The target was a DSBA-like thioredoxin domain-containing protein from Pseudomonas.

Target sequence, possibly one domain of the protein: MHTPPILAFDFLDPWGWVALRRLAIAMAMAGKDFNVTFQPCRSAQGQAATGTAYTEFLALRFGTHAVVHQSLVAAQMQKLGVEPAFSEIRSVPDTRPALATVLWLQHSARPAQAFVQRVFEALYCEGQDIGDEAVLQRLLSQETVSFGELKAFMHSDAFSEALQRSENAVSGWAGRVIPSLRIEGTVVFGAQPPGILARMFAWQPLRTGFLARQSPTCGPLN

Starting minibinder: MSKEVKELKEVIEEALEEMKERAKFARLTKDQNIEYLLKNMNVYKQLLESAIEKTKDPKEKKELKEVYKEYMEFADEMEEVLEELDDDDDD

Co-folded model of the target and the binder:
């Protein structure tokens, strides 16, 4: 039995969406139909920036070259058929409600992939505040979800503990590099091309030693 | 050239083009957060080495070794870019 691929991600990192879309292409190329397992891992910088102007967050992260960074990721999104609208993002959203939803869906044995795609699209293509309750409810309209139960989970120690466990796991297998993918026990860092990812499913049993080298010292370029 | 060898060569060449573009922006932005490109080196090396070992046709094997050489030259260049960025921090 093959295990589902694991994507370590943060909604504040648009390369996580590029990685997810490339993984979907790679699964199709390899003839695989997995439900992707998502492991949230937030950056301290993104957490500290919640509620501040998005342009200020980008300036803190990338300095005067924020536009160059956005152009790089936008080009990759455009190759995937997505037109981002970064200028529509006003403030850094609180990502915790959406992350709680991902974890709650997965703990309920429900696939989260369609929801994750809708959240990324709402944020990066529409500039919506994904921390806003009304936005979240709309993004959940296609899921069978008790919103009352989800809200209780969001405010619970159980959510805080689940998020911490996810971030600890990502620290262990990927050194908190975001995005990262684990496919058949092998880790790749950053958004990798679909042709490489497809080969990780179909072709190349990788040597056991790769698992021992999964603790990088720095985060990815965003 | 067999279909598998051609496809792997094309995939690696596309990956290298993207990685070189990312490295150029890192030099421009003085951003060391591209270190992960080197962390993937064992995956790329193993894919190429496995393909080289399994390929029987000498011409196809030679072409894979040339792509492997190109990848390793990129890895050396990346180490220089990262040292360049690190030296600026020492000022």

All structures and statements about binding here came from computed predictions, not measurements.

## Variant 1: Leu28 and Val43

With p.Leu28Met in binder helix 1 and p.Val43Met in helix 2, predicted affinity was essentially unchanged. Met28 lay against the target's His65, as leucine had. Met43 kept valine's contact with target Val188 and also reached Ile196 and Met200 in a shifted pose. The extra hydrophobic contact brought no net gain, and the starting design remained the running best.

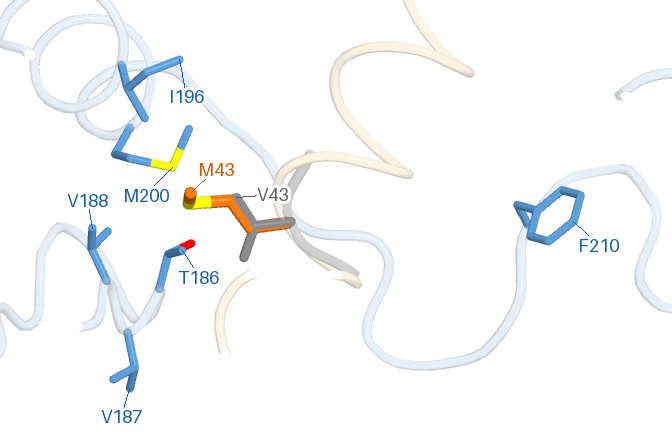
The p.Val43Met mutation near target Val188, Ile196 and Met200, with the old side chain gray, the new one orange and target residues blue. Throughout, dashed lines are the polar contacts of just the one model drawn; the text counts only contacts that most of the models share.

## Variant 2: Lys39

The helix 2 mutation p.Lys39Val made the design less likely to bind, by the model, and was dropped. Both side chains touched target Phe189, but binder Arg22 lost target Trp15, and binder Tyr36 lost Gly190. Short, β-branched valine may have suited the helix and the neighboring ring less well than lysine's flexible chain.

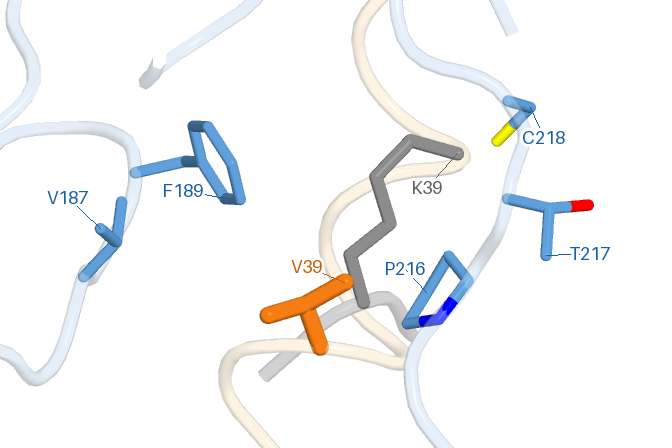
The p.Lys39Val site with target Val187 and Phe189.

## Variant 3: Leu37 and Gln46

Combining p.Leu37His and p.Gln46Gly, both in helix 2, gave a design expected to be a stronger binder. Neither leucine nor histidine at position 37 made a steady target contact here. Gln46 had rested against target Leu206 and Phe210 and hydrogen-bonded to the Arg207 backbone, whereas glycine only grazed Trp203.

The pose shifted, bringing binder Val43 onto target Met200. Removing a side chain may have let the helix settle more favorably, though neither mutation could be credited alone. Both were carried forward in the new running best.

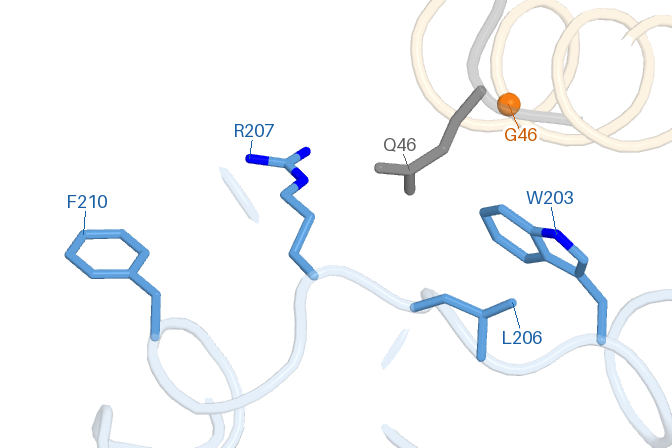
The p.Gln46Gly site with target Trp203, Leu206, Arg207 and Phe210.

## Variant 4: Tyr44

Introducing p.Tyr44Met into helix 2 sharply decreased predicted affinity. Tyrosine had both hydrogen-bonded to target Gln192 and packed against Ile196; methionine kept only the packing. The binder moved, and its Leu47 lost target Arg199. The site appeared to favor a ring with a polar tip over a simply hydrophobic chain, and tyrosine was retained.

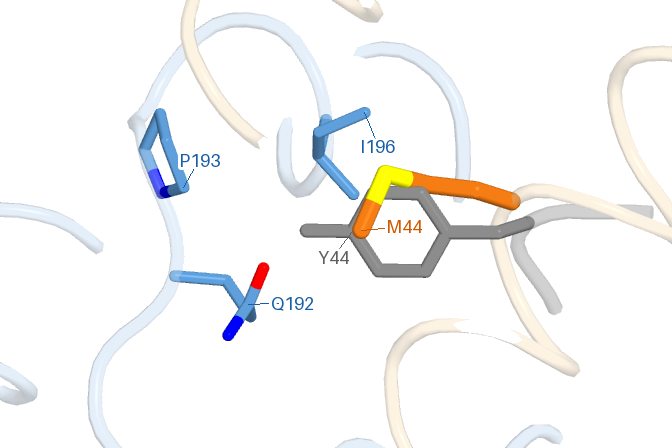
The p.Tyr44Met site with target Gln192, Pro193 and Ile196.

## Variant 5: Leu8

A variant carrying p.Leu8Phe in helix 1 was about as likely to bind as the running best, by the model. Phenylalanine preserved leucine's contact with target Arg199 and added Trp203. In the altered pose, binder Glu14 and Ala15 met target Pro193 and Ile196, while binder Tyr36 left Gly190. The ring was tolerated but not adopted.

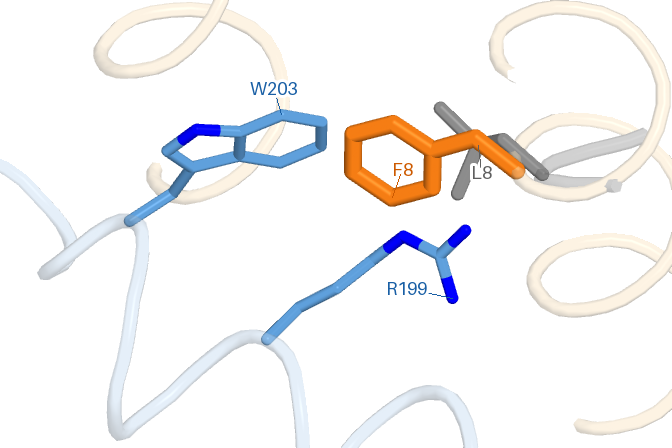
The p.Leu8Phe site with target Arg199 and Trp203.

## Variant 6: Phe25 and Asn40

The pairing of p.Phe25Leu in helix 1 with p.Asn40Ile in helix 2 was expected to be a much weaker binder. Phe25 had spread across target Phe62, His65, Val68, His69 and Leu72, but the smaller leucine reached only Val68 and His69. Ile40 touched target Val188 and Gln192, yet its hydrocarbon side chain could not replace asparagine's hydrogen bond to the Phe189 backbone. Either loss could have been costly, and both mutations were discarded.

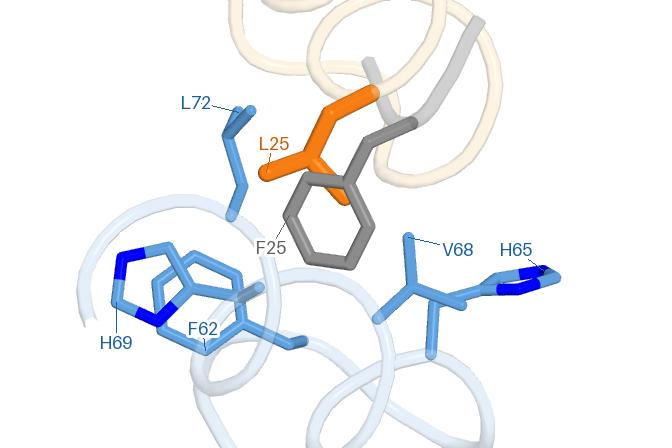
The p.Phe25Leu site with target Phe62, His65, Val68, His69 and Leu72.

## Variant 7: Val43 and Gly46

Predicted affinity fell steeply when p.Val43Leu and p.Gly46Val were placed together in helix 2. Leu43 touched target Met200, as valine had, while Val46 reached Phe210. The pose changed, and binder Leu47 exchanged target Arg199 for Met200. Added bulk on successive helical turns may have displaced the helix, and the running best stayed as it was.

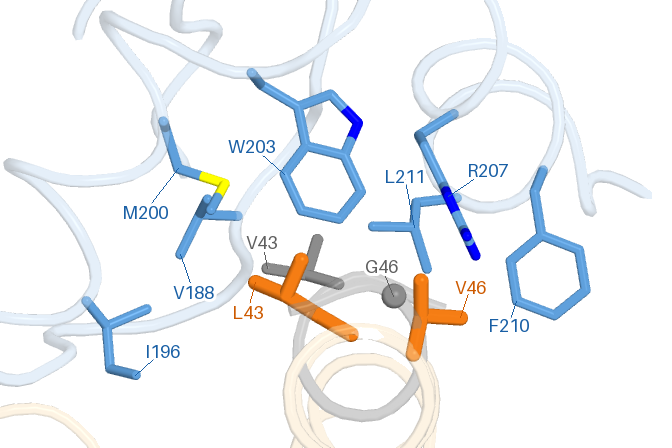
The p.Val43Leu and p.Gly46Val sites with target Val188, Met200, Trp203 and Phe210.

## Variant 8: Glu18 and Gly46

With p.Glu18Thr in helix 1 and p.Gly46Leu in helix 2, the design became far less likely to bind, by the model. Glu18 had formed a salt bridge with target Arg22 and touched Gln76; short, uncharged threonine made no steady contact. Leu46 gained packing against target Trp203 and Phe210, but the binder shifted and its Phe25 lost Phe62 and His69. The lost charge pair and the added bulk were both plausible causes, and neither mutation was kept.

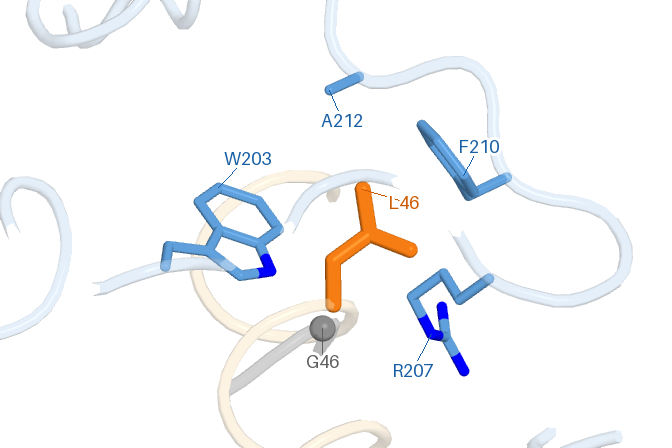
The p.Gly46Leu site with target Trp203, Arg207 and Phe210.

## Variant 9: Glu14

The helix 1 mutation p.Glu14Gln increased predicted affinity. Glutamate had made no steady target contact, whereas glutamine settled against Pro193. A neutral amide was probably easier than a charged carboxylate to place beside that nonpolar ring.

As the pose adjusted, binder Asn33 gained target Val177, and binder Tyr36 gained Ala174 and Gly175 while leaving Gly190. Packing between binder Asn40 and target Phe189 was among the contacts lost. This variant became the running best.

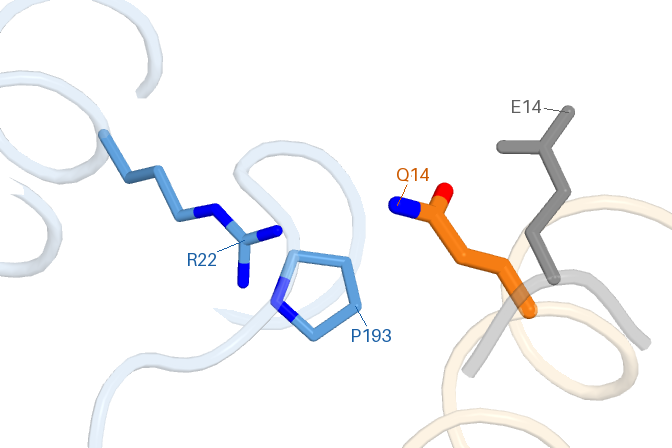
The p.Glu14Gln site with target Arg22 and Pro193.

## Variant 10: Tyr36 and Ser50

Together, p.Tyr36Pro and p.Ser50Asp in helix 2 left predicted affinity about where it had been. Proline kept tyrosine's contacts with target Val177 and Phe189 but lost Ala174 and Gly175. Asp50 touched target Trp203, where serine had lacked a steady partner, and binder Lys54 gained a hydrogen bond to the target's Ala202 backbone. Gains may have offset losses, and the pair was not taken forward.

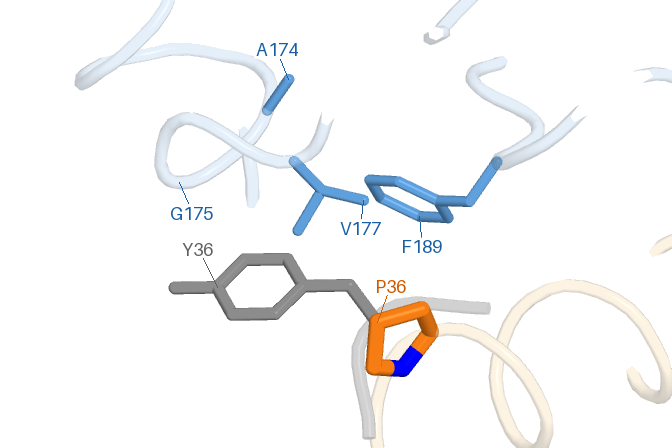
The p.Tyr36Pro site with target Ala174, Gly175, Val177 and Phe189.

## Variant 11: Ile34 and Tyr36

When p.Tyr36Pro was accompanied by p.Ile34Val, also in helix 2, the result was expected to be a weaker binder and was set aside. Neither residue at position 34 steadily touched the target. Proline again fell short of target Ala174 and Gly175, and binder Asn33 lost Val177. Reduced coverage of this part of the target was a plausible cause, although an effect of Val34 within the binder could not be excluded.

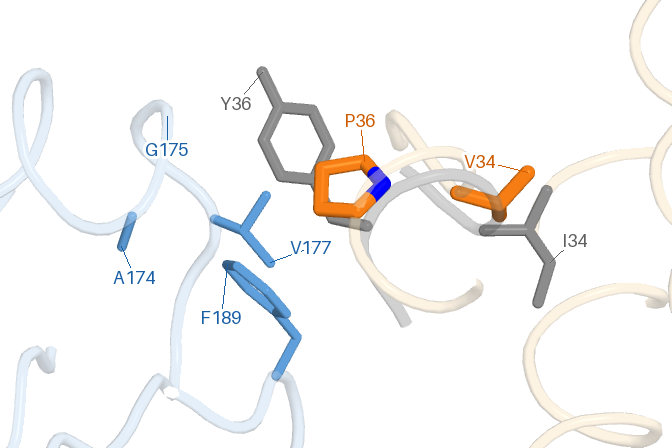
The p.Tyr36Pro and p.Ile34Val sites with target Ala174, Gly175, Val177 and Phe189.

## Variant 12: Lys24 and Tyr36

Predicted affinity decreased with p.Lys24Leu in helix 1 alongside p.Tyr36Pro, so the running best stood. Position 24 had no steady target contact before or after, and proline gave up the same contacts as before. The recurring pattern suggested that tyrosine's reach was useful, and that its loss might have been compensated in the Asp50 variant. Proline was never tested alone, however.

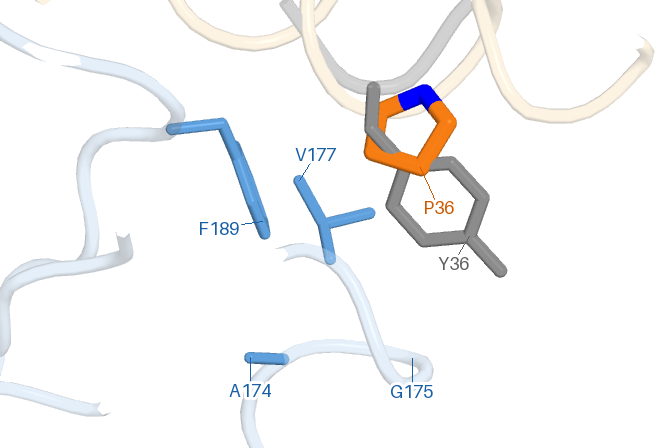
The p.Tyr36Pro site with target Ala174, Gly175, Val177 and Phe189.

## Variant 13: Leu8

Tried in the Gln14 background, p.Leu8Phe produced no appreciable change in predicted affinity. The pose shifted, but phenylalanine merely took over leucine's contact with target Arg199, this time without reaching Trp203. Either hydrophobic side chain seemed adequate at this helix 1 position, and leucine stayed.

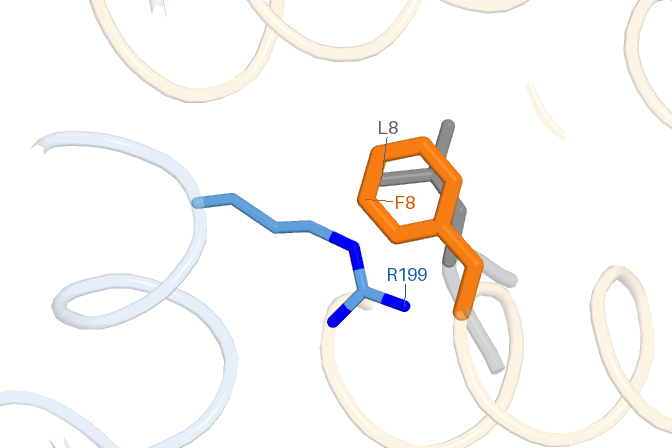
The p.Leu8Phe site with target Arg199.

## Variant 14: His37

The design with p.His37Ile in helix 2 was expected to be a far weaker binder. In the running best, His37 had come to rest against target Phe189, whereas isoleucine found no steady partner. Binder Gln14, Asn33 and Tyr36 also lost target Pro193, Val177 and Ala174, respectively. Histidine was retained; its flat ring may have supported the pose in a way that a branched aliphatic chain could not.

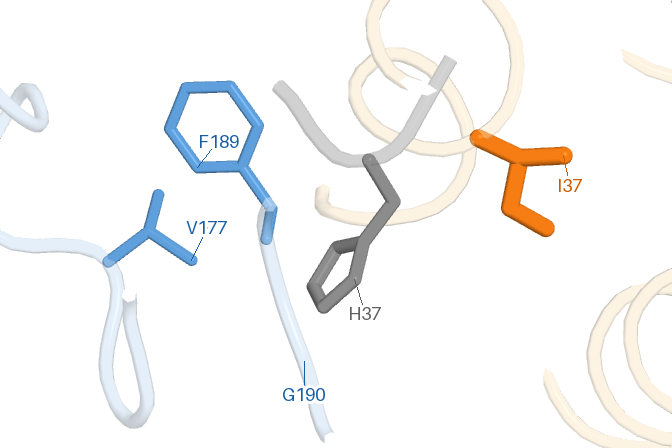
The p.His37Ile site with target Val177, Phe189 and Gly190.

## Variant 15: Gly46 and Lys54

By the model, p.Gly46Arg with p.Lys54Phe, both in helix 2, made binding less likely. Arg46 pressed against target Trp203, which glycine had only brushed, and Phe54 reached Gln204, where lysine had made no steady contact. The binder shifted, its Tyr36 losing target Ala174 and its Asn40 losing Val188. New contacts along this stretch apparently came at the expense of established ones, and the pair was rejected.

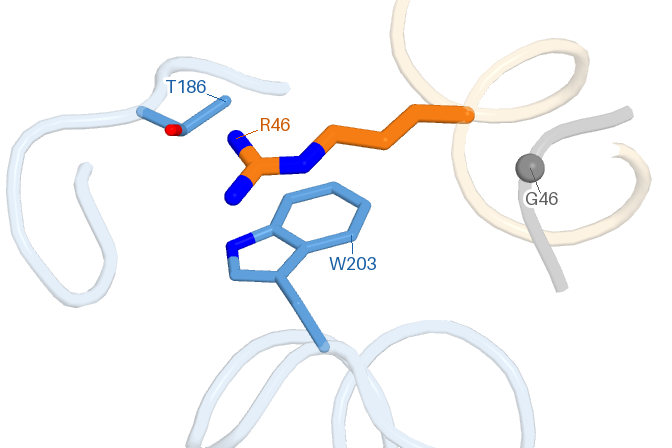
The p.Gly46Arg site with target Thr186 and Trp203.

## Variant 16: Gln14 and Tyr44

The mutations p.Gln14Tyr in helix 1 and p.Tyr44Ser in helix 2 lowered predicted affinity and were not kept. Tyr14 maintained glutamine's contact with target Pro193, but Ser44 lost the hydrogen bond to Gln192 and scarcely reached Ile196. This agreed with a role for Tyr44, though the contacts did not explain why the decline was milder than with methionine.

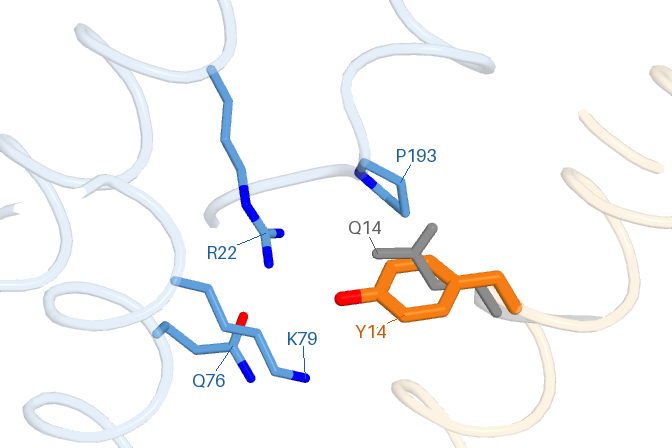
The p.Gln14Tyr site with target Arg22, Gln76, Lys79 and Pro193.

## Variant 17: Val11

With p.Val11Thr in helix 1, the design was expected to be a weaker binder. Threonine touched target Gly195 and Ile196, as valine had, but the pose moved and binder Gln14 lost Pro193. Because the two side chains were similar in shape, the likely cost was placing a hydroxyl against a nonpolar surface. Valine was kept.

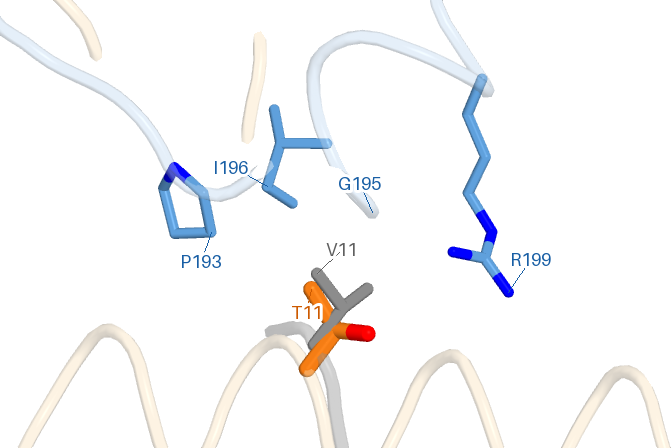
The p.Val11Thr site with target Pro193, Gly195, Ile196 and Arg199.

## The resulting design

The best design overall was variant 9, carrying p.Glu14Gln, p.Leu37His and p.Gln46Gly. Its interface was modelled with confidence, and it was expected to be a stronger binder than the starting design.

Final sequence: MSKEVKELKEVIEQALEEMKERAKFARLTKDQNIEYHLKNMNVYKGLLESAIEKTKDPKEKKELKEVYKEYMEFADEMEEVLEELDDDDDD

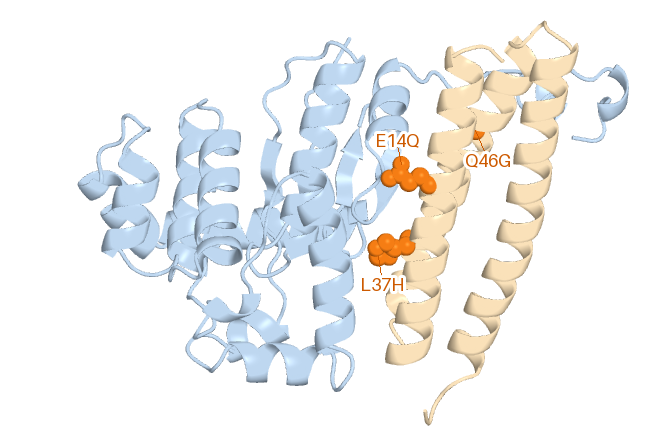
The whole final complex, with the target pale blue, the binder pale orange and side chains that differ from the start as orange spheres.

## What the predictions favored

On binder helix 1, the predictions favored nonpolar Val11 against target Gly195 and Ile196, and neutral Gln14 beside Pro193. Position 8 accepted leucine or phenylalanine against target Arg199. Aromatic Phe25 on the target patch around His65 and acidic Glu18 opposite target Arg22 also appeared worth keeping, although each was changed only in a pair.

On helix 2, the clearest preferences were for Tyr44, bridging target Gln192 and Ile196, and for His37 against Phe189. Around that same target phenylalanine, lysine was preferred to valine at binder position 39, while paired mutations gave more tentative support to Tyr36 and the hydrogen-bonding Asn40.

The predictions argued against trading these rings and polar bonds for aliphatic side chains, or putting a hydroxyl at binder position 11. Bulk at position 46 also looked best avoided: every variant that enlarged the glycine had lower predicted affinity despite new contacts, though each carried another mutation. Preserving the fit of both helices appeared to matter more than touching additional target surface.